# Designing a minibinder against a DUF2190 family protein

The target is a DUF2190 family protein from Micrococcaceae, possibly a single domain of it.

Target sequence: MAKFIEGNHFSAPAAADLSALQYKAVKLDSTGKVVAATAATDVILGVLDNTPVSGELASIWLRTSNGTFKVKLGGTVAVGDAVTSNGSSAGITTTTAGNQIIGYAVQAGVSGDIIEVMPSTAKY

Starting binder: MSKEELRQLMRRQNVQMFKRILQLFMQAFKKKKKLVALMQAAAETAEETGDAEEGTRIMIQAFKGSKAANVFANFLQWIQEQEQAIDNM

The two are predicted to dock like this:
């Protein structure tokens, strides 16, 4: 059976060169184009699934997905940690109230690793 | 698609997500053989019944006192909100 990948993904043009941001947190700018998330308090749409340059279609795994998705880490993460974005759009553990939670870690990892998270739309 | 058809579709998706989470957990906790056996049984039951809710509740208790339980607590809330949204259609 095909997974509901169509319901897990969103596509919109990249507002900038995002080719280095695969599996990192993204948001929408005021015109509905995709840009990097730069803070844990950004309204994070999800994570980037491809490597678009400016004007190309970005493919995003949404935080509302019915599946786990991959997040590139910017620090050490343990299983069960709430994961948010750092200033470089990389996934980090948070315990700070008000931070966006893009997911809960289903795997442990260190900076540079790609792990799966259980999606969340919650704030810590 | 009818309300009931949508519900069964969403439940099947939740079972697949539950099984994936447990697959990754069994790798992470592979030395805890009793726990692995419990996870295997929960995955099999969810597949057989087409419903991940009871298995998720079992996992919350199995990981009680650990941050790992957060994965299942959040997943249970997701399941319950989804069921409620469908009920309200």

Every structure and outcome here is computed, so calling a design better or worse reports a prediction and not a measured affinity.

## Helix 4 and its partners on helix 1

Step 1. The binder's Val71, on helix 4, packs against the target's Val106 and Met118. What does the mutation V71L do?

Prediction: The modelled interaction gets weaker, so the starting design remains the baseline. Leu71 trades Val106 for Tyr104, and the binder's Asn70 loses its hydrogen bond to the target's Gly80 backbone. The larger side chain probably crowds its neighbours out of position.

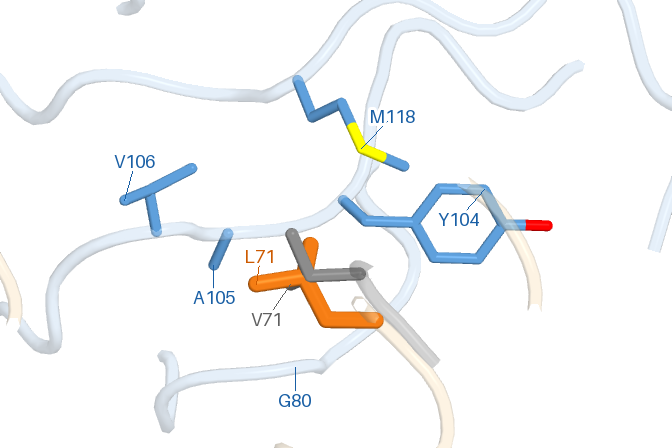
V71L beside target Tyr104, Val106 and Met118, with the old side chain gray, the new one orange and the target's residues blue. In every panel, a dashed line is a polar contact in that particular model; only those that persist from model to model count as bonds in the text.

Step 2. Binder Gln13 hydrogen-bonds to target Asn66, Arg20 forms a salt bridge with Glu116, and Asn74 rests on Tyr104 and Met118. What follows from Q13L, R20T and N74M together?

Prediction: A large loss, and the baseline stands. No reliable bound structure emerges. Giving up a salt bridge and two amides may remove the polar anchors, but the mutations cannot be judged separately.

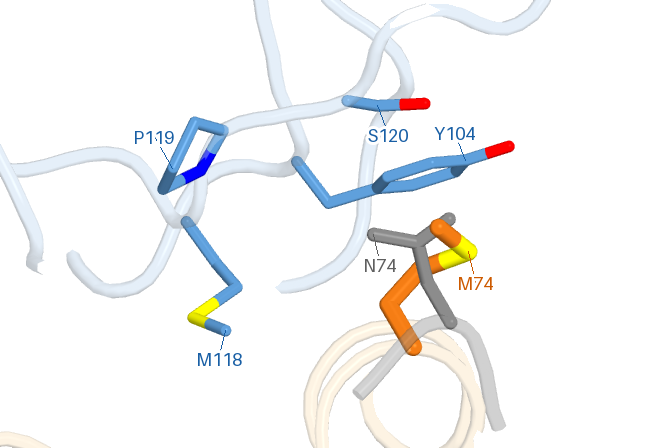
N74M with target Tyr104, Met118 and Pro119.

Step 3. Binder Leu9 has no lasting contact, Phe25 covers target Val79 and Val106, and Asn74 meets Tyr104 and Met118. How do L9M, F25M and N74H fare?

Prediction: Binding is predicted to hold level, and none is kept. Met9 reaches the target's Ile5, Met25 retains only Val79, and His74 hydrogen-bonds to Tyr104 while leaving Met118. Gains and losses may cancel.

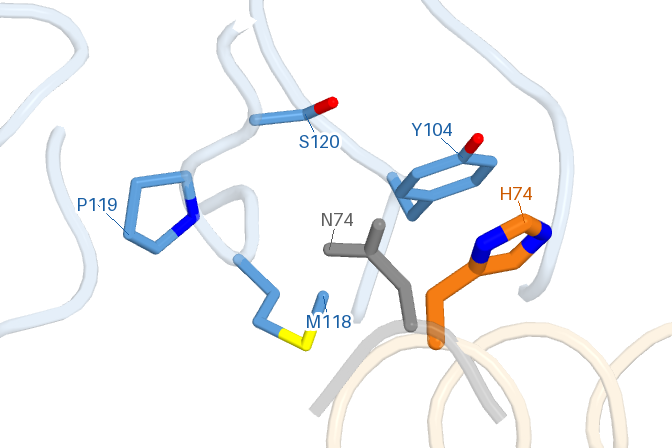
N74H with target Tyr104, Met118 and Pro119.

Step 4. What about L9M alone, at that same untethered binder position?

Prediction: Expected affinity is unchanged, as is the baseline. This time Met9 finds no consistent partner, which suggests its contact with the target's Ile5 is marginal.

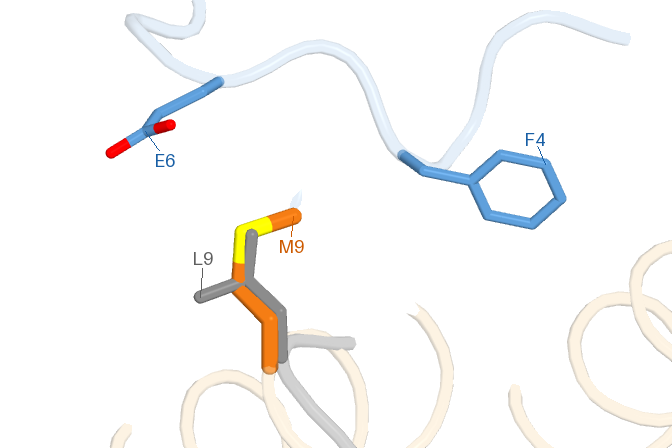
L9M near target Phe4 and Glu6.

## Hydrophobic residues around the edges

Step 5. Phe29, on the binder's helix 1, only grazes target Val79. What happens with F29P?

Prediction: The mutation is expected to reduce affinity and is dropped. Pro29 makes no lasting target contact, and the binder's Val71 slips off Met118. Proline lacks a backbone hydrogen-bond donor, so it may distort the helix.

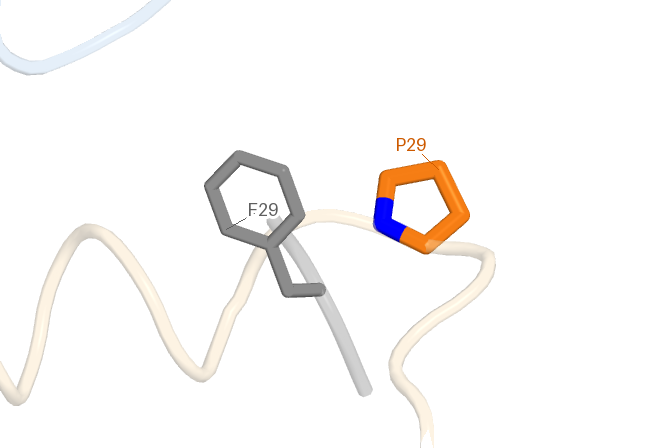
F29P, with the old binder laid onto the new pose and no target residue close enough to draw.

Step 6. Binder Gln13 bonds to target Asn66, Phe25 lies against Val79 and Val106, and Phe75 against Met118. What do Q13Y, F25E and F75R bring?

Prediction: They are predicted to diminish binding sharply and are discarded. The complex cannot be placed with confidence. Two charges facing nonpolar surface are a plausible cause, though the tyrosine could also contribute.

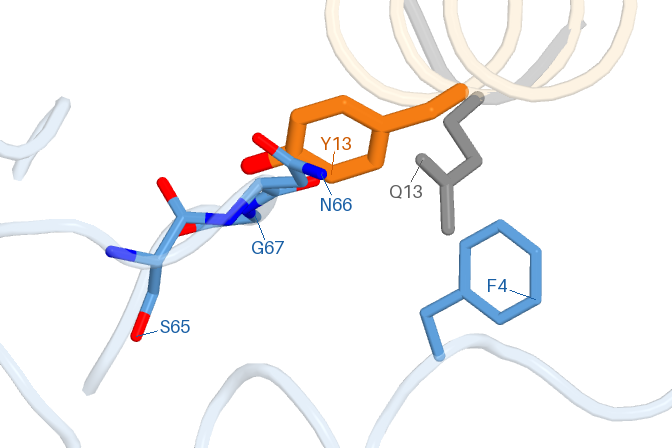
Q13Y, laid onto the earlier design's pose, with target Phe4, Asn66 and Gly67.

Step 7. Binder Leu9 has no regular partner, Phe25 touches target Val79 and Val106, and Trp78 sits on Thr64 and Asn66. What is the effect of L9E, F25L and W78M?

Prediction: The modelled interaction gets stronger, and all three enter the baseline. Glu9 makes no persistent contact here, Leu25 keeps Val106, and Met78 turns to Met118. The binder's Gln82 gains a hydrogen bond to Asn66. Removing the bulky tryptophan may make room for that bond, but the credit belongs to the set.

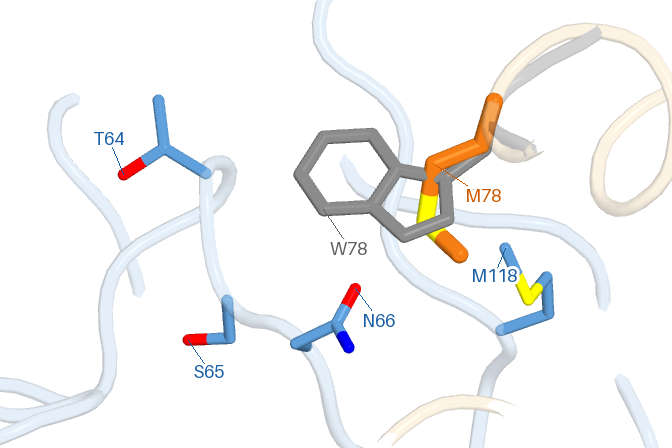
W78M with target Thr64, Asn66 and Met118.

Step 8. The binder's Phe72, on helix 4, has no sustained contact with the target. Does F72L matter?

Prediction: It is predicted to weaken binding, so Phe72 stays. Leu72 also lies clear of the target, and the contacts offer little explanation. The ring may support the binder's own fold.

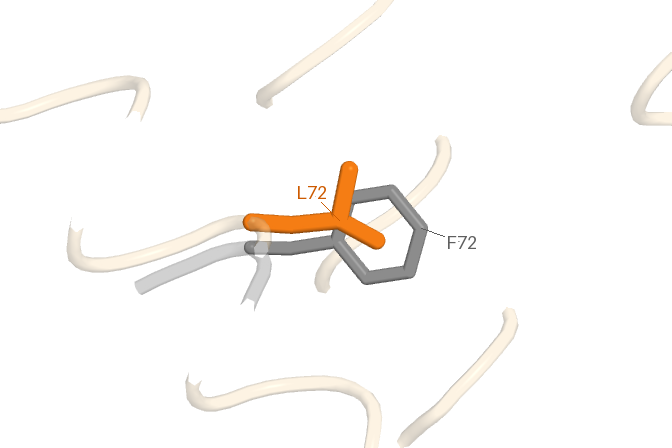
F72L, with no target residue close enough to draw.

## Around the target's Asn66 and Met118

Step 9. Binder Gln13 hydrogen-bonds to target Asn66. What does Q13F do by itself?

Prediction: Expected affinity falls steeply, and glutamine is retained. Phe13 does pack against the target's Ile5, Asn66 and Gly67, so more contacts need not mean a better design. A rigid ring probably fits poorly against this largely polar loop.

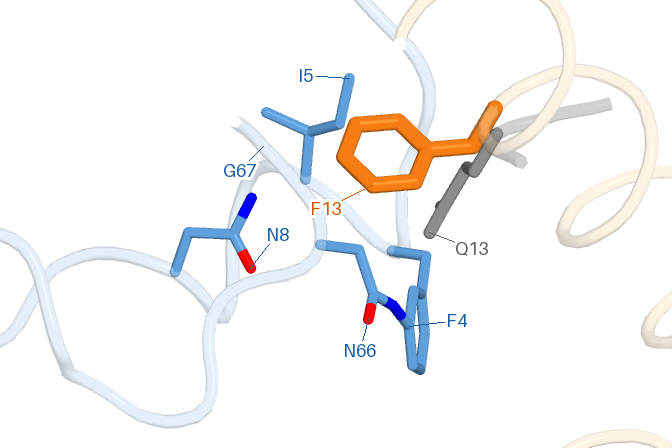
Q13F with target Ile5, Asn66 and Gly67.

Step 10. Binder Met78 leans on target Met118. How does M78L compare?

Prediction: The modelled interaction is about as strong, and Met78 stays. Leucine keeps the same partner, so either medium-sized nonpolar side chain seems to serve.

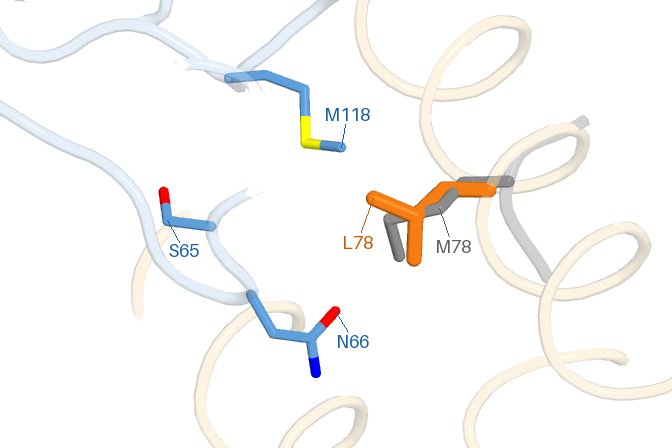
M78L with target Asn66 and Met118.

Step 11. Binder Met10 only brushes target Asn66. What comes of M10F?

Prediction: No appreciable gain or loss, and the baseline holds. Phe10 settles against Asn66, but a ring on a polar amide probably contributes little.

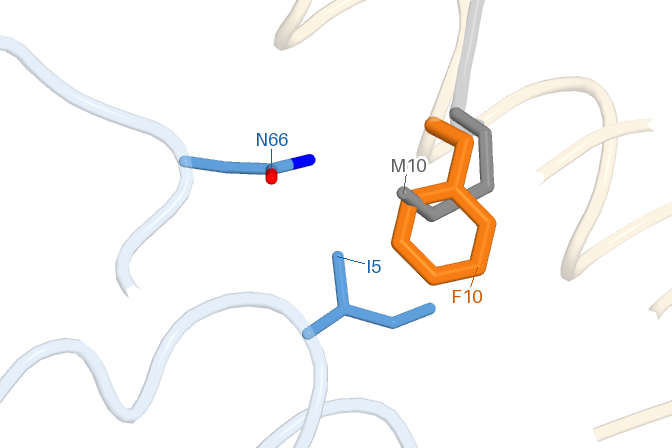
M10F with target Ile5 and Asn66.

Step 12. Binder Phe75 packs against target Met118. What does F75M change?

Prediction: It is predicted to boost binding and joins the baseline. Met75 keeps Met118, while the binder's Ile21 gains contacts with Thr68 and Met118. A slimmer, flexible side chain may let both helices settle more snugly. The gain comes even though Gln13 loses its hydrogen bond to Asn66, so that bond alone is unlikely to explain step 9.

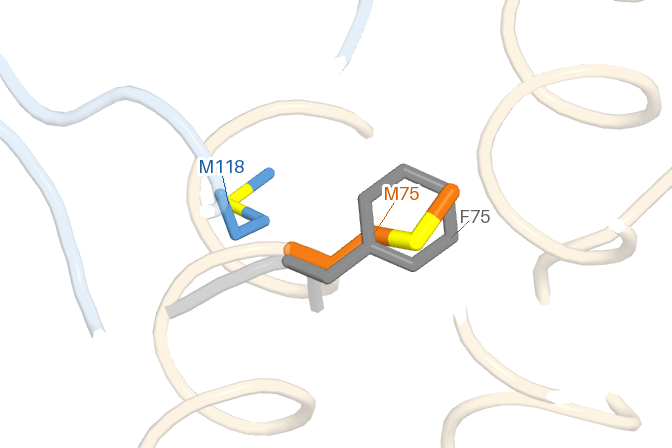
F75M with target Met118.

## Along helix 1 and across to helix 4

Step 13. Binder Gln13 now rests on target Ile5 and Asn66. Met17 spans Asn66, Gly67, Thr68 and Met118, and Leu24 covers Val106, Gln107 and Glu116. What do Q13Y, M17Q and L24V do?

Prediction: Binding is predicted to weaken greatly, and the baseline is kept. Tyr13 and Gln17 hydrogen-bond to the target backbone at Ile5 and Gly67, respectively. However, position 17 loses Thr68 and Met118, Val24 falls short of Glu116, and Met78 leaves Met118. The ring at position 13 is a suspect, given step 9, but is not isolated here.

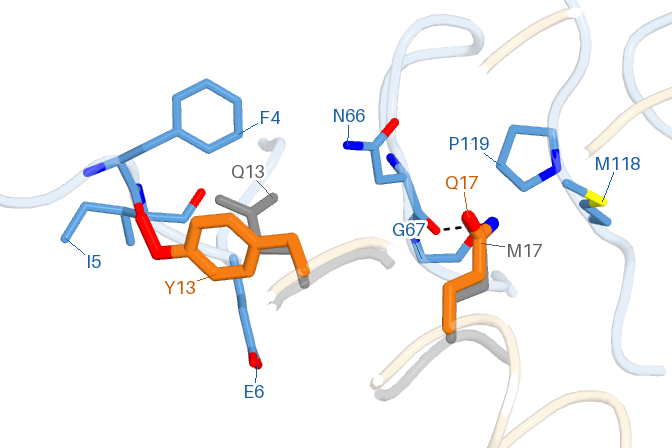
M17Q and Q13Y with target Ile5, Asn66, Gly67 and Met118.

Step 14. With binder Met17 stretching from the target's Asn66 loop to Met118, how does M17V fare?

Prediction: A loss, so methionine remains. Val17 touches the target's Ile5, Gly67 and Met118, while the binder's Val71 and Asn74 lose Met118 and Ile21 loses Thr68. Valine branches close to the backbone and may nudge the helices out of place.

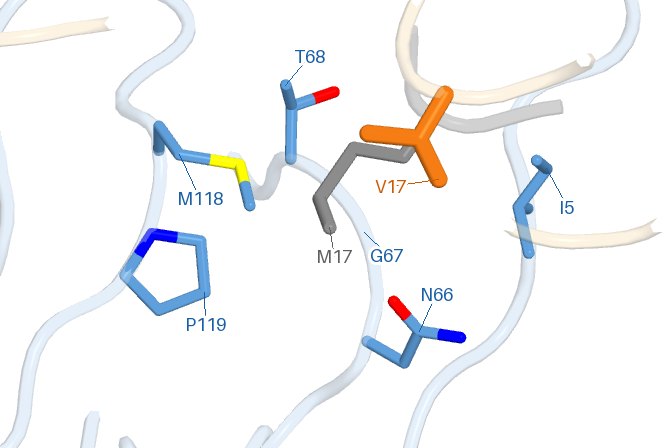
M17V with target Ile5, Gly67, Thr68 and Met118.

Step 15. Binder Glu9 now touches target Ile5, and Met10 skims Asn66. Asn74 packs on Tyr104 and Met118 and hydrogen-bonds to the Pro119 backbone. What follows from E9V, M10W and N74L?

Prediction: They are expected to reduce affinity substantially and are set aside. Val9 leaves Ile5, and Trp10 hardly meets Asn66. Leu74 adds the target's Ser120 but cannot hydrogen-bond through its side chain. That missing bond may matter, although the other mutations share the suspicion.

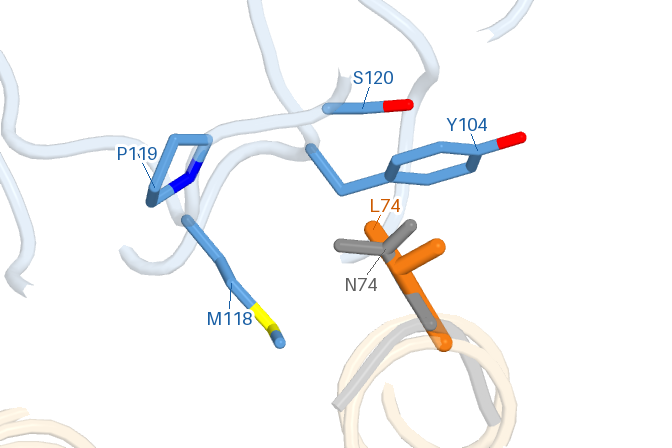
N74L with target Tyr104, Met118, Pro119 and Ser120.

Step 16. Binder Met17 contacts target Asn66, Gly67, Thr68 and Met118. What happens when M17G removes its side chain?

Prediction: The modelled interaction is essentially unchanged, and the baseline keeps Met17. Gly17 just grazes Gly67, while the binder's Met78 gains Asn66 and Gln82 loses its bond there. Methionine's contacts appear dispensable, which suggests that valine's trouble is its shape.

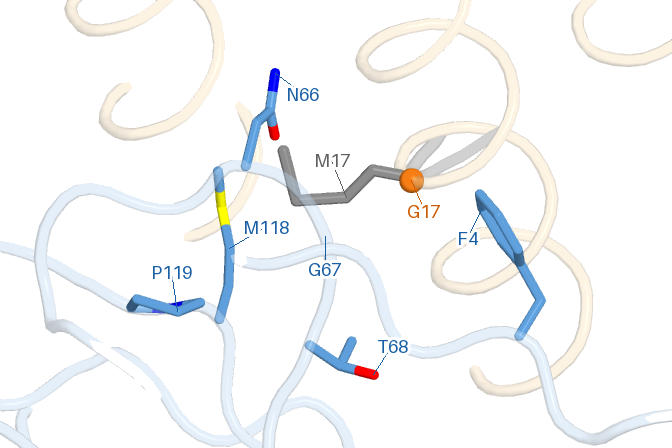
M17G with target Asn66, Gly67, Thr68 and Met118.

Step 17. Binder Glu9 lies against target Ile5, Met10 lightly touches Asn66, and Val71 packs on Met118. What do E9I, M10L and V71N produce?

Prediction: A severe loss, leaving the baseline in place. No dependable binding pose is found. An amide facing the nonpolar Met118 is a plausible culprit, though V71N is not tested alone.

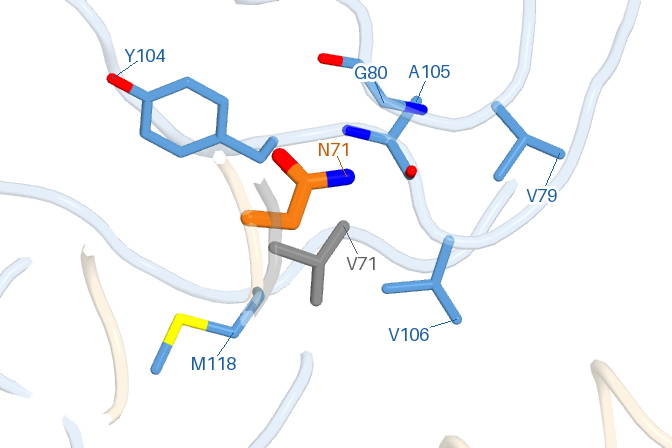
V71N, laid onto the earlier design's pose, with target Tyr104, Val106 and Met118.

## The whole interface

The best design comes from step 12 and carries L9E, F25L, F75M and W78M. It is predicted to bind far more strongly than the starting design, with a confidently modelled interface.

Final binder: MSKEELRQEMRRQNVQMFKRILQLLMQAFKKKKKLVALMQAAAETAEETGDAEEGTRIMIQAFKGSKAANVFANMLQMIQEQEQAIDNM

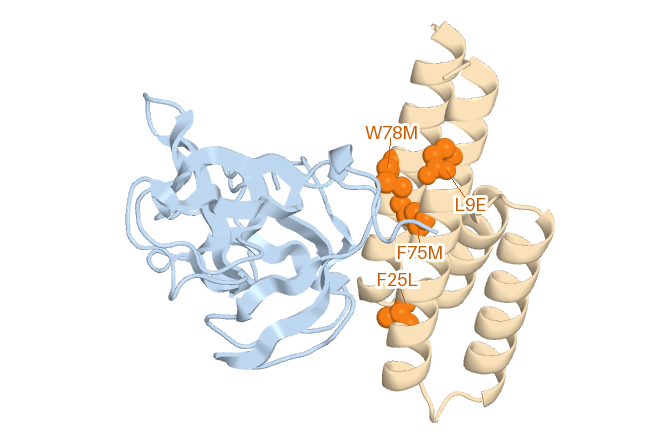
The final complex, with the target pale blue, the binder pale orange and side chains that differ from the start as orange spheres.

What does this target want? The predictions favor medium-sized nonpolar side chains over its Val106 and Met118, supplied by the binder's Ile21, Leu24, Leu25, Val71, Met75 and Met78. Methionine does better than phenylalanine at position 75, valine beats leucine at 71, and position 78 accepts methionine or leucine.

Around that patch, the favored design keeps polar partners. The binder's Arg20 and Lys67 form salt bridges with the target's Glu116 and Asp81. Its Asn70 and Asn74 hydrogen-bond to the Gly80 and Pro119 backbones, and its Asn14 and Gln82 to Asn66. None of these binder residues is mutated alone, so their individual worth remains uncertain.

On the binder, the predictions argue against an aromatic ring at position 13, valine at 17, proline at 29 and shrinking Phe72 to leucine. More tentatively, they discourage charged or polar groups over the nonpolar patch and stripping several polar anchors at once.